What is the target? It is a DUF4065 domain-containing protein from Eubacteriales, or possibly one domain of it. Its sequence is: MYDVINLSEYIITKCIKENHLINSMQLQYILYYIQKAFLIEKDKLAFLDDIRVKAWGPAISSVYDRYCGYGTMPIFFSPAKYNVAKEDKQLIDSIIESKRVLTPWDLAEELRRKDKVWKQIYKKGSGLFNKKIPVSLLKTTGGRNIWNIN

Where does the binder sit? The site is mostly helical. Target residues Trp105, Asp106, Ala108, Glu109, Arg112, Arg113, Trp118, Lys119, Tyr122 and Lys123 lie in helices, Val53 and Lys54 in strands, and Ala55, Trp56, Leu128 and Phe129 in loops. The surface therefore mixes aromatic rings with charged groups, many of them basic.

What is the binder? It is a minibinder of 92 residues that meets this site mainly through its helices 1, 4 and 6. The starting design is: MNEEFIKEFEKLLSEFLRTGEAEKLHEFIRENPLELAKSLTAKQFVVLMWMVYFFLPEKDKEEFIEVLKYVVKKGIHRDPVKELLEELEEER

The predicted pose of the binder on its target:
């Protein structure tokens, strides 16, 4: 389990070193997919911070506060102090590599079309702005949706 | 596309993204649906319309749907917008 800012710095540092810079919105999506993947594949949280519903999609408040000054510009400086654990590196890196190639618009479209968590959020409507996404919903791949129980 | 239109759109978009309050952006879209659609790629337009729809109060969603139907009728981004409309109407 990681401090979310440390994990963000790892993601950004990897992207800078590999000459594939990302912006703040891409970072938020990558963190969202890392948390989902940890819950689904490792049955644990990658970080404790709440993921909230924003107009663009999922967001973590502390990460937004840290990087919002870049606006839409790529984040070109955020040195990492810590590495990720060896057993987590392949999963984390695969998500970074697959998602950083998508623009923020591509990521939003992918979320809208394919993401089961966000399909449930759509059914609830505008009342969900800035609400946290329950951990149980993030973990759902075939389980019950706690916001839309039939 | 004039600079004043773009500047107003960017201001309203920024406010919507910050607050989640879609009413002013909805009014702008309703007043300028074709000009806005022509100014954006199909993907940008569809994503933006989806975001606005998601955050609109329920009472305003039917009017917003009619705006999208008008855009389809005019043939701008026809297939992507028609697909979005089908998705939104299935959820109502």
């Amino acid at each position: 389990m990681y401090d979310v800012i440390n994990l963000s710095e790892y993601i950004i540092t990897k992207c800078i070193k590999e000459n594939h810079l990302i912006n703040s919105m891409q970072l938020q999506y990558i963190l969202y997919y890392i948390q989902k993947a940890f819950l689904i594949e490792k049955d644990k949280l990658a970080f404790l911070d709440d993921i909230r519903v924003k107009a663009w999609g999922p967001a973590i408040s502390s990460v937004y506060d840290r990087y919002c000054g870049y606006g839409t510009m790529p984040i070109f400086f955020s040195p990492a102090k810590y590495n990720v654990a060896k057993e987590d590196k392949q999963l984390i890196d695969s998500i970074i590599e697959s998602k950083r190639v998508l623009t923020p618009w591509d990521l939003a479209e992918e979320l809208r079309r394919k993401d089961k968590v966000w399909k449930q959020i759509y059914k609830k409507g505008s009342g969900l702005f800035n609400k946290k996404i329950p951990v149980s919903l993030l973990k759902t791949t075939g389980g019950r949706n706690i916001w839309n129980i039939n | 596309m004039n600079e004043e239109f773009i500047k107003e759109f960017e201001k309203l978009l920024s406010e919507f993204l910050r607050t989640g309050e879609a009413e002013k952006l909805h009014e702008f879209i309703r007043e300028n649906p074709l000009e806005l659609a022509k100014s954006l790629t199909a993907k940008q337009f569809v994503v933006l319309m989806w975001m606005v729809y998601f955050f609109l109060p329920e009472k305003d969603k039917e009017e917003f749907i009619e705006v999208l139907k008008y855009v389809v009728k005019k043939g701008i981004h026809r297939d992507p917008v028609k697909e979005l409309l089908e998705e939104l109407e299935e959820e109502r």

How is any of this known? Every structure and every verdict here is computed; nothing has been measured in the laboratory. The starting design is the first parent sequence, and a substitution is carried forward only when the calculation favors it.

## Glu87→Met

What happens when the acid at binder position 87, in helix 6, becomes methionine? The variant is disfavored by the calculation, and the parent sequence stands. Glu87 forms a salt bridge with target Arg112 in the parent model, whereas Met87 has no reliably placed contact. The likely reason is charge: methionine cannot pair with an arginine.

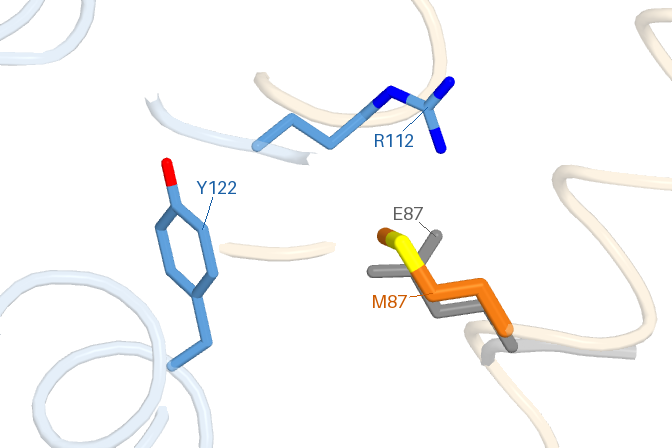
Close-up of Glu87→Met with target Arg112 and Tyr122; the old side chain is gray, the new one orange and the target's residues blue. Throughout, dashed lines are the polar contacts of just the one model drawn; the text counts only contacts that most of the models share.

## Leu84→Asn

Can binder position 84, also in helix 6, take a polar side chain? The calculation disfavors this one too, so the parent sequence is unchanged. Leu84 only grazes target Arg112, and Asn84 is not placed with confidence. So slight a contact does not explain the result.

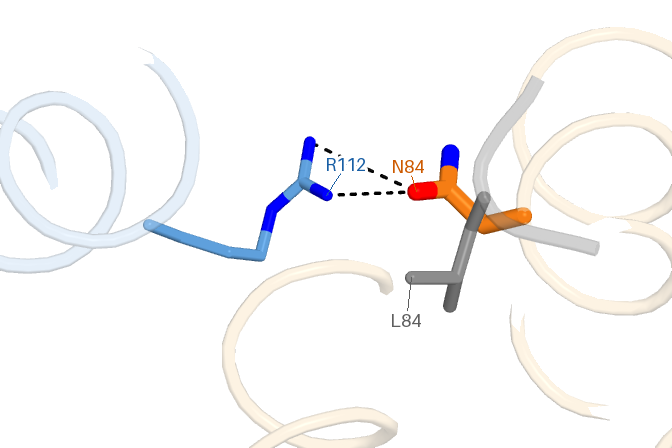
Close-up of Leu84→Asn with target Arg112.

## Ile6→Arg

What does an arginine do at binder position 6, in helix 1? This substitution is favored by the calculation and is carried into the parent sequence. Neither Ile6 nor Arg6 holds a steady contact with the target. Elsewhere, binder Phe54 stops packing on target Val53, and the backbone of binder Leu56 loses its hydrogen bond to Ser126. The contacts leave the gain unexplained.

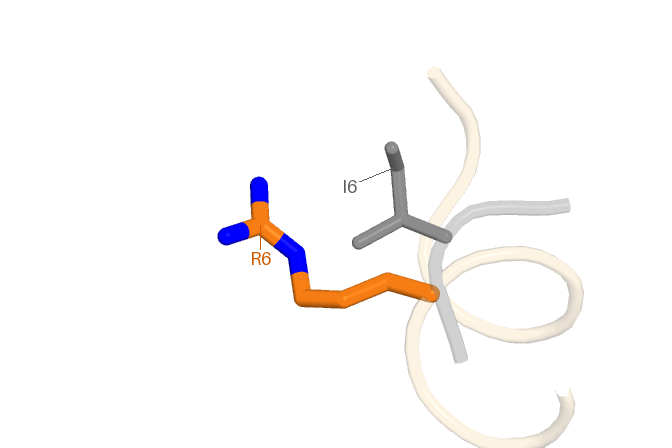
Close-up of Ile6→Arg; no target residue is close enough to be drawn.

## Gln44→Ala + Phe55→Lys

What if two helix 4 residues of the binder change together, one trimmed to alanine and the other turned from aromatic to basic? The pair is strongly disfavored by the calculation, and both substitutions are dropped. In the parent, Gln44 packs on target Trp105, while Phe55 covers Lys54, Ala55 and Phe129. Neither replacement is confidently placed. Losing an aromatic side chain and gaining a charge beside Lys54 may both hurt, but the two effects cannot be separated.

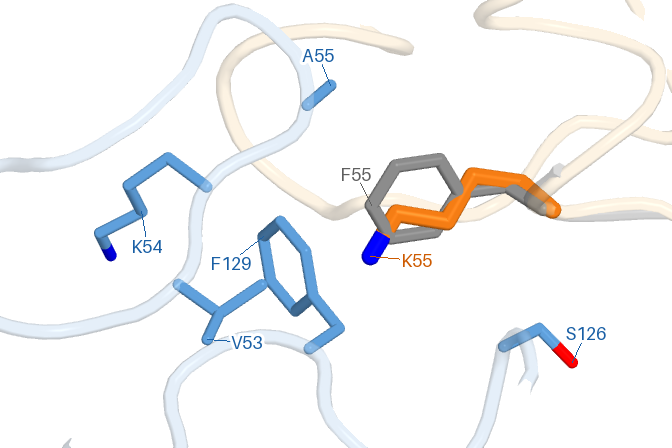
Close-up of Phe55→Lys, laid onto the earlier design's pose, with target Val53, Lys54, Ala55, Ser126 and Phe129.

## Phe54→Asp

Can an acid replace the aromatic ring at binder position 54, in helix 4? It is strongly favored by the calculation, and Asp54 joins the parent sequence. Phe54 packs on target Ile121, Tyr122 and Gly125; Asp54 keeps Tyr122 and adds a salt bridge with Arg112. The probable benefit is a negative charge facing a positive one.

The neighbors shift as well. Binder Lys43 pairs with target Glu109, Trp50 trades Tyr122 for Arg113, and Phe55 reaches Val53. Leu17 loses Trp56, and Glu87 gives up its bridge to Arg112.

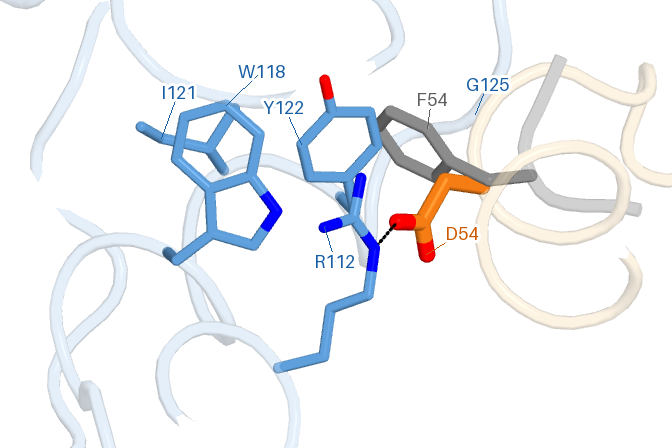
Close-up of Phe54→Asp with target Arg112, Trp118, Ile121, Tyr122 and Gly125.

## Trp50→Lys

Does binder position 50, in the middle of helix 4, accept a lysine? This is strongly disfavored by the calculation, and tryptophan stays. Trp50 lies against target Arg112 and Arg113, but Lys50 has no dependable placement. A likely cause is that a flat aromatic surface gives way to a positive charge near two others.

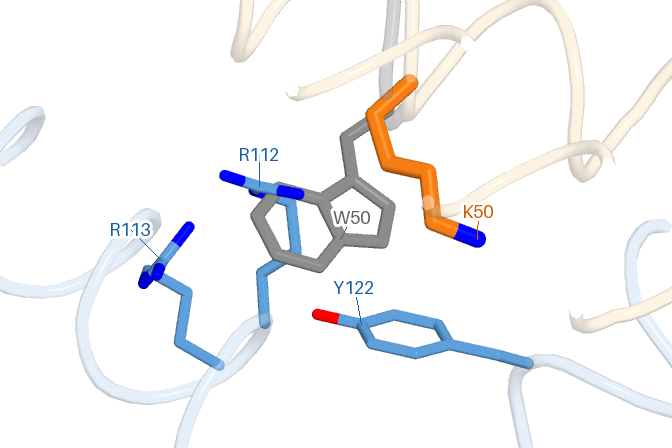
Close-up of Trp50→Lys with target Arg112, Arg113 and Tyr122.

## Glu91→Ala

Is the acid near the end of helix 6, at binder position 91, needed? The substitution is neither favored nor disfavored by the calculation, so the parent sequence keeps Glu91. That residue makes only marginal contact with target Lys119 and Lys123, and Ala91 still grazes Lys123. With so little contact at stake, a small effect is unsurprising.

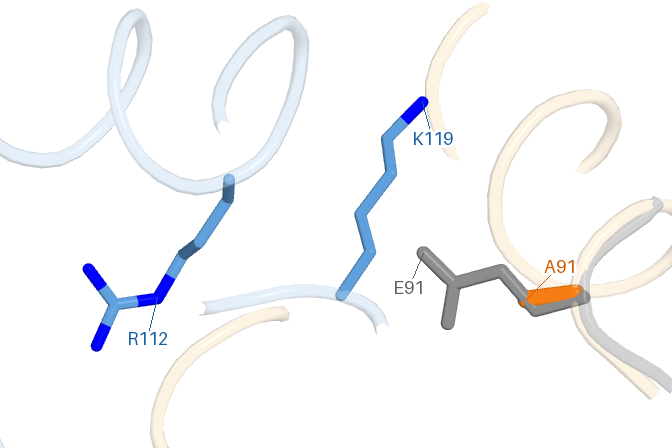
Close-up of Glu91→Ala with target Arg112 and Lys119.

## Leu85→Ile + Glu91→Ala

Does the same alanine fare differently when binder Leu85, in helix 6, becomes isoleucine as well? The calculation again shows no clear preference, and neither substitution is kept. Position 85 has no steady target contact with either side chain. Ala91 now packs on target Tyr122 in place of Glu91's faint touch on the lysines. Leucine and isoleucine are alike in size and greasiness, which fits the small effect.

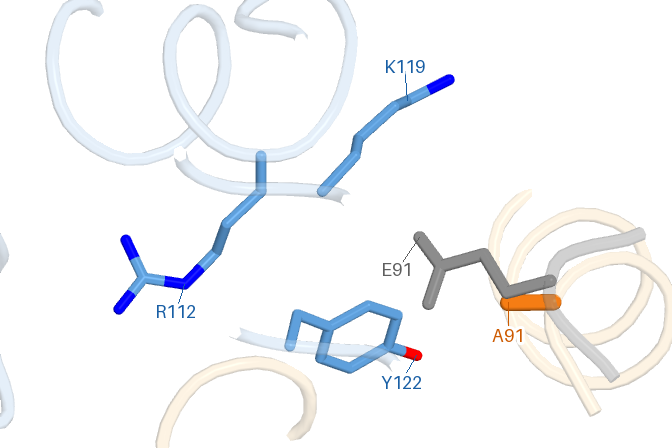
Close-up of Glu91→Ala, from the variant that also carries Leu85→Ile, with target Arg112, Lys119 and Tyr122.

## Trp50→Arg

Would arginine, with its broader charged group, serve at binder position 50? It is strongly disfavored by the calculation, and Trp50 remains. The parent's packing on target Arg112 and Arg113 is not replaced by any confident contact. As with lysine, the added positive charge probably suits this basic patch poorly.

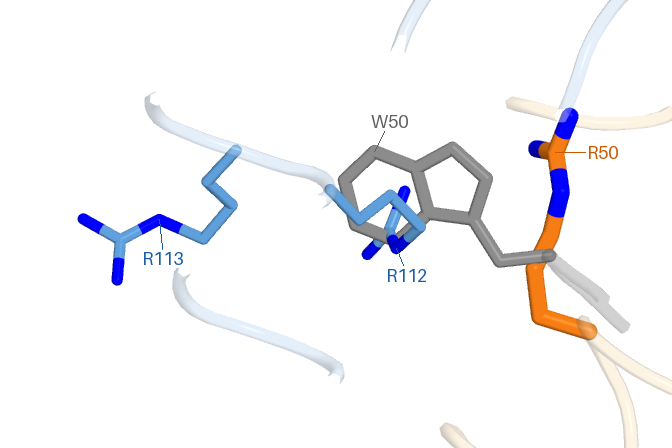
Close-up of Trp50→Arg with target Arg112 and Arg113.

## Glu87→Asp

Can binder position 87 keep its charge on a shorter side chain? The calculation rates the two about equally, and the parent sequence keeps glutamate. Glu87 now bridges target Arg113 and Lys119; Asp87 holds Arg113 alone. Retaining the negative charge may be what matters most here.

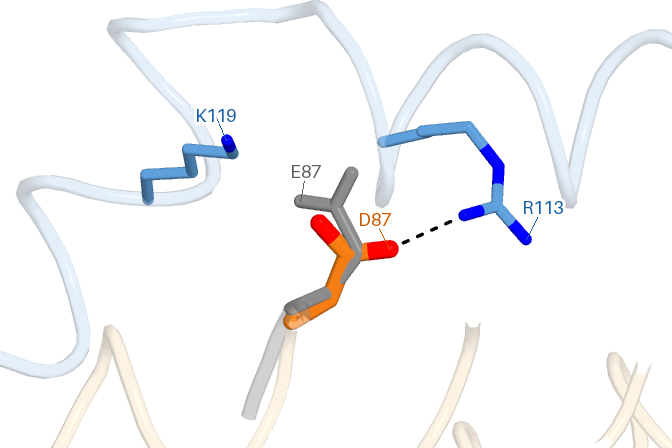
Close-up of Glu87→Asp with target Arg113 and Lys119.

## Gly20→Tyr

Is there room for a large aromatic residue at binder position 20, in a loop? The variant is strongly disfavored by the calculation, and glycine stays. Gly20 just brushes target Phe129, while Tyr20 has no trustworthy placement. The side chain may simply be too bulky for this spot.

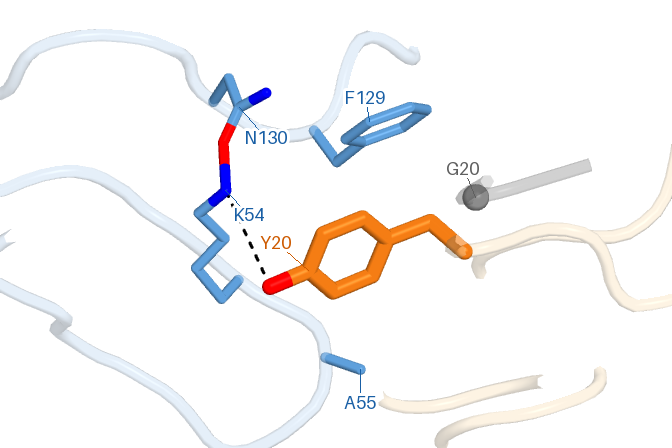
Close-up of Gly20→Tyr with target Lys54, Ala55, Phe129 and Asn130.

## Met51→Thr

What if the long, greasy side chain at binder position 51, in helix 4, becomes short and polar? This is strongly disfavored by the calculation, and the parent sequence keeps methionine. Met51 packs on target Ala55 and Trp56. Thr51 keeps Ala55 and gains a hydrogen bond to Arg112, but loses Trp56, and binder Phe55 drops Val53 and Lys54. The smaller side chain probably covers too little greasy surface.

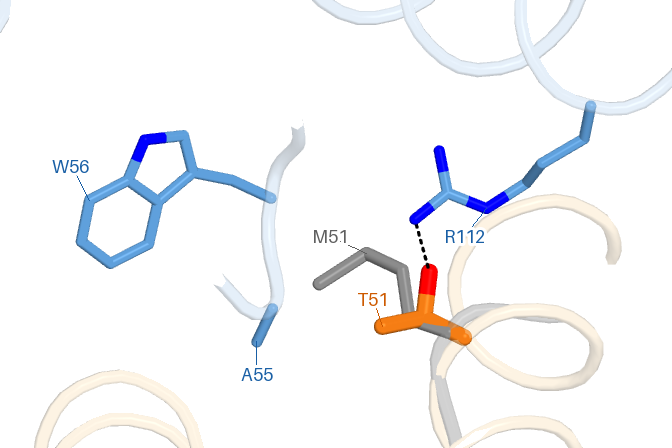
Close-up of Met51→Thr with target Ala55, Trp56 and Arg112.

## Leu13→Phe + Leu48→Val

Can two binder residues without steady target contacts, Leu13 in helix 1 and Leu48 in helix 4, be usefully replaced together? The pair is favored by the calculation, and both substitutions enter the parent sequence. Phe13 and Val48 each pack on target Trp105. Binder Leu17 also meets Trp56, Lys43 packs on Glu109, and Val47 packs on Ala108. Extra nonpolar contact around Trp105 is a plausible reason, though the share of each substitution is unknown.

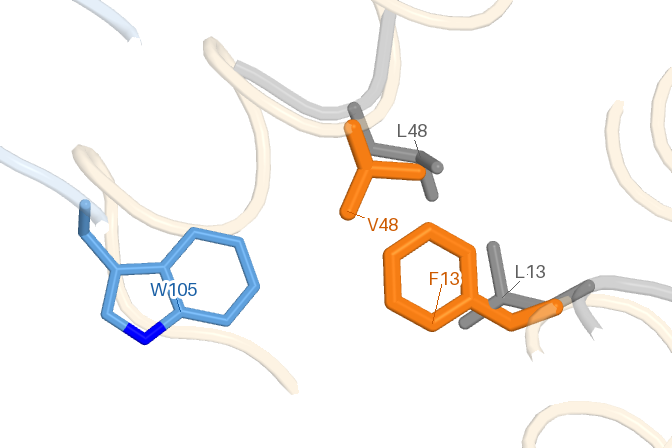
Close-up of Leu48→Val and Leu13→Phe with target Trp105.

## Val47→Met

Does a longer nonpolar side chain improve binder position 47, in helix 4? It is strongly disfavored by the calculation, and valine stays. Met47 keeps Val47's packing on target Trp105, Ala108 and Glu109, and even adds Arg112. The only listed loss is binder Phe55's packing on Leu128. These contacts do not account for so large a drop, though the extra length may fit poorly.

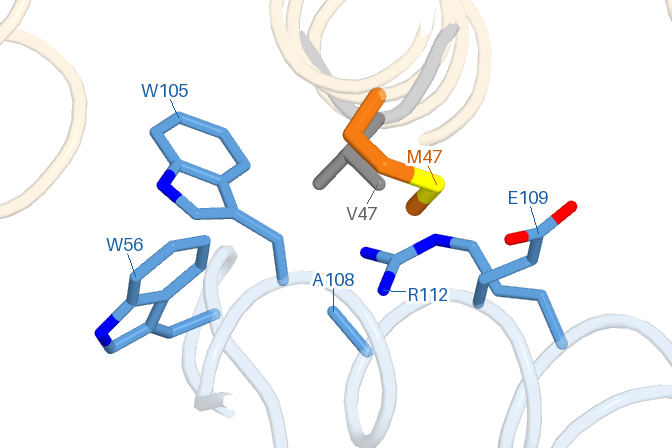
Close-up of Val47→Met with target Trp56, Trp105, Ala108, Glu109 and Arg112.

## Glu87→Arg

What if the charge at binder position 87 is reversed? The calculation disfavors it, and the parent sequence keeps glutamate. Glu87's salt bridges with target Arg113 and Lys119 give way to an arginine that packs on Arg113 but sits near two like charges. Repulsion is the likely problem, even though binder Glu83 picks up a bridge to Arg113. Val47 also loses Ala108, and Phe55 loses Leu128.

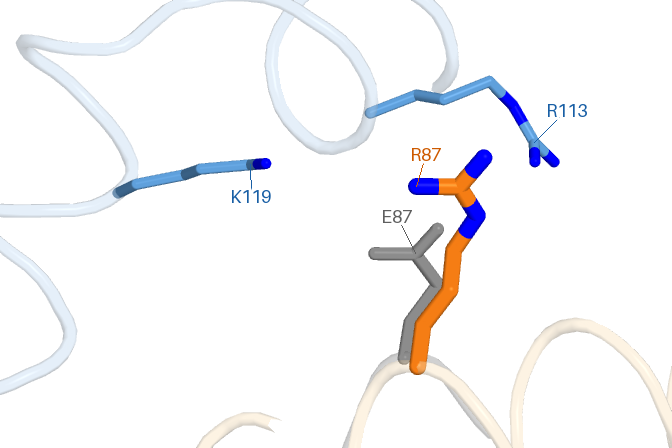
Close-up of Glu87→Arg with target Arg113 and Lys119.

## Phe13→Asp + Gly20→Ser

Can helix 1 carry an acid at binder position 13 while the loop glycine at position 20 becomes serine? Together they are strongly disfavored by the calculation, and neither is kept. Phe13 packs on target Trp105, and Gly20 barely reaches Phe129; neither new side chain is placed with confidence. Swapping an aromatic ring for a charge beside Trp105 may be costly, but the pair does not show which change matters more.

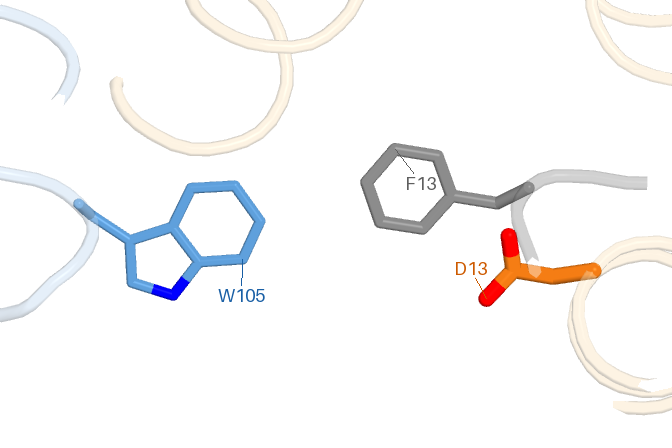
Close-up of Phe13→Asp, laid onto the earlier design's pose, with target Trp105.

## What this target wants

Which sequence comes out best? It is the parent sequence carrying Ile6→Arg, Phe54→Asp, Leu13→Phe and Leu48→Val. It is strongly favored over the starting design by the calculation, and its interface is modelled with confidence: MNEEFRKEFEKLFSEFLRTGEAEKLHEFIRENPLELAKSLTAKQFVVVMWMVYDFLPEKDKEEFIEVLKYVVKKGIHRDPVKELLEELEEER

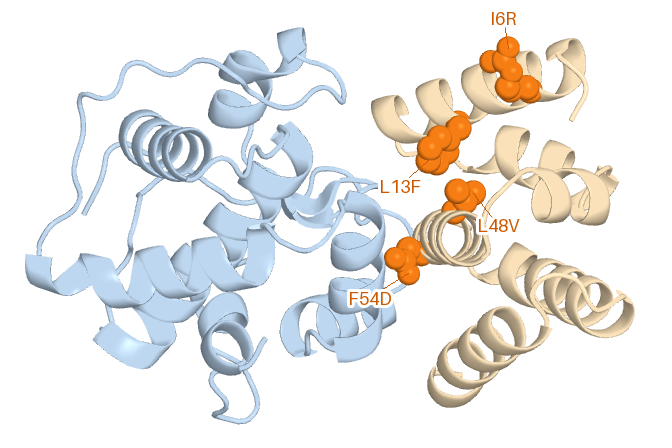
The whole final complex, with the target pale blue, the binder pale orange and the side chains that differ from the start as orange spheres.

Which positions carry the interface? The predictions favor a nonpolar face on binder helices 1 and 4. Trp50 lies along target Arg112 and Arg113, and both basic replacements fail there. Met51 covers Ala55 and Trp56, where a short polar residue does poorly. Val47 sits against Trp105, Ala108 and Glu109, and the longer methionine is disfavored. Phe13 and Val48 add packing on Trp105, but were only favored as a pair. Phe55 and Gln44 also look worth keeping, though they were only tested together.

Where does charge help? The predictions favor acids facing the target's basic residues: Asp54 toward Arg112, and Glu87 toward Arg113 and Lys119. At position 87 aspartate does about as well, while methionine and arginine do worse. Position 91 appears tolerant.

What is best avoided? The predictions speak against positive charge at positions 50 and 87, and against a bulky residue at loop position 20. Leucine is preferred to asparagine at position 84, and arginine to isoleucine at position 6, for reasons the contacts do not reveal.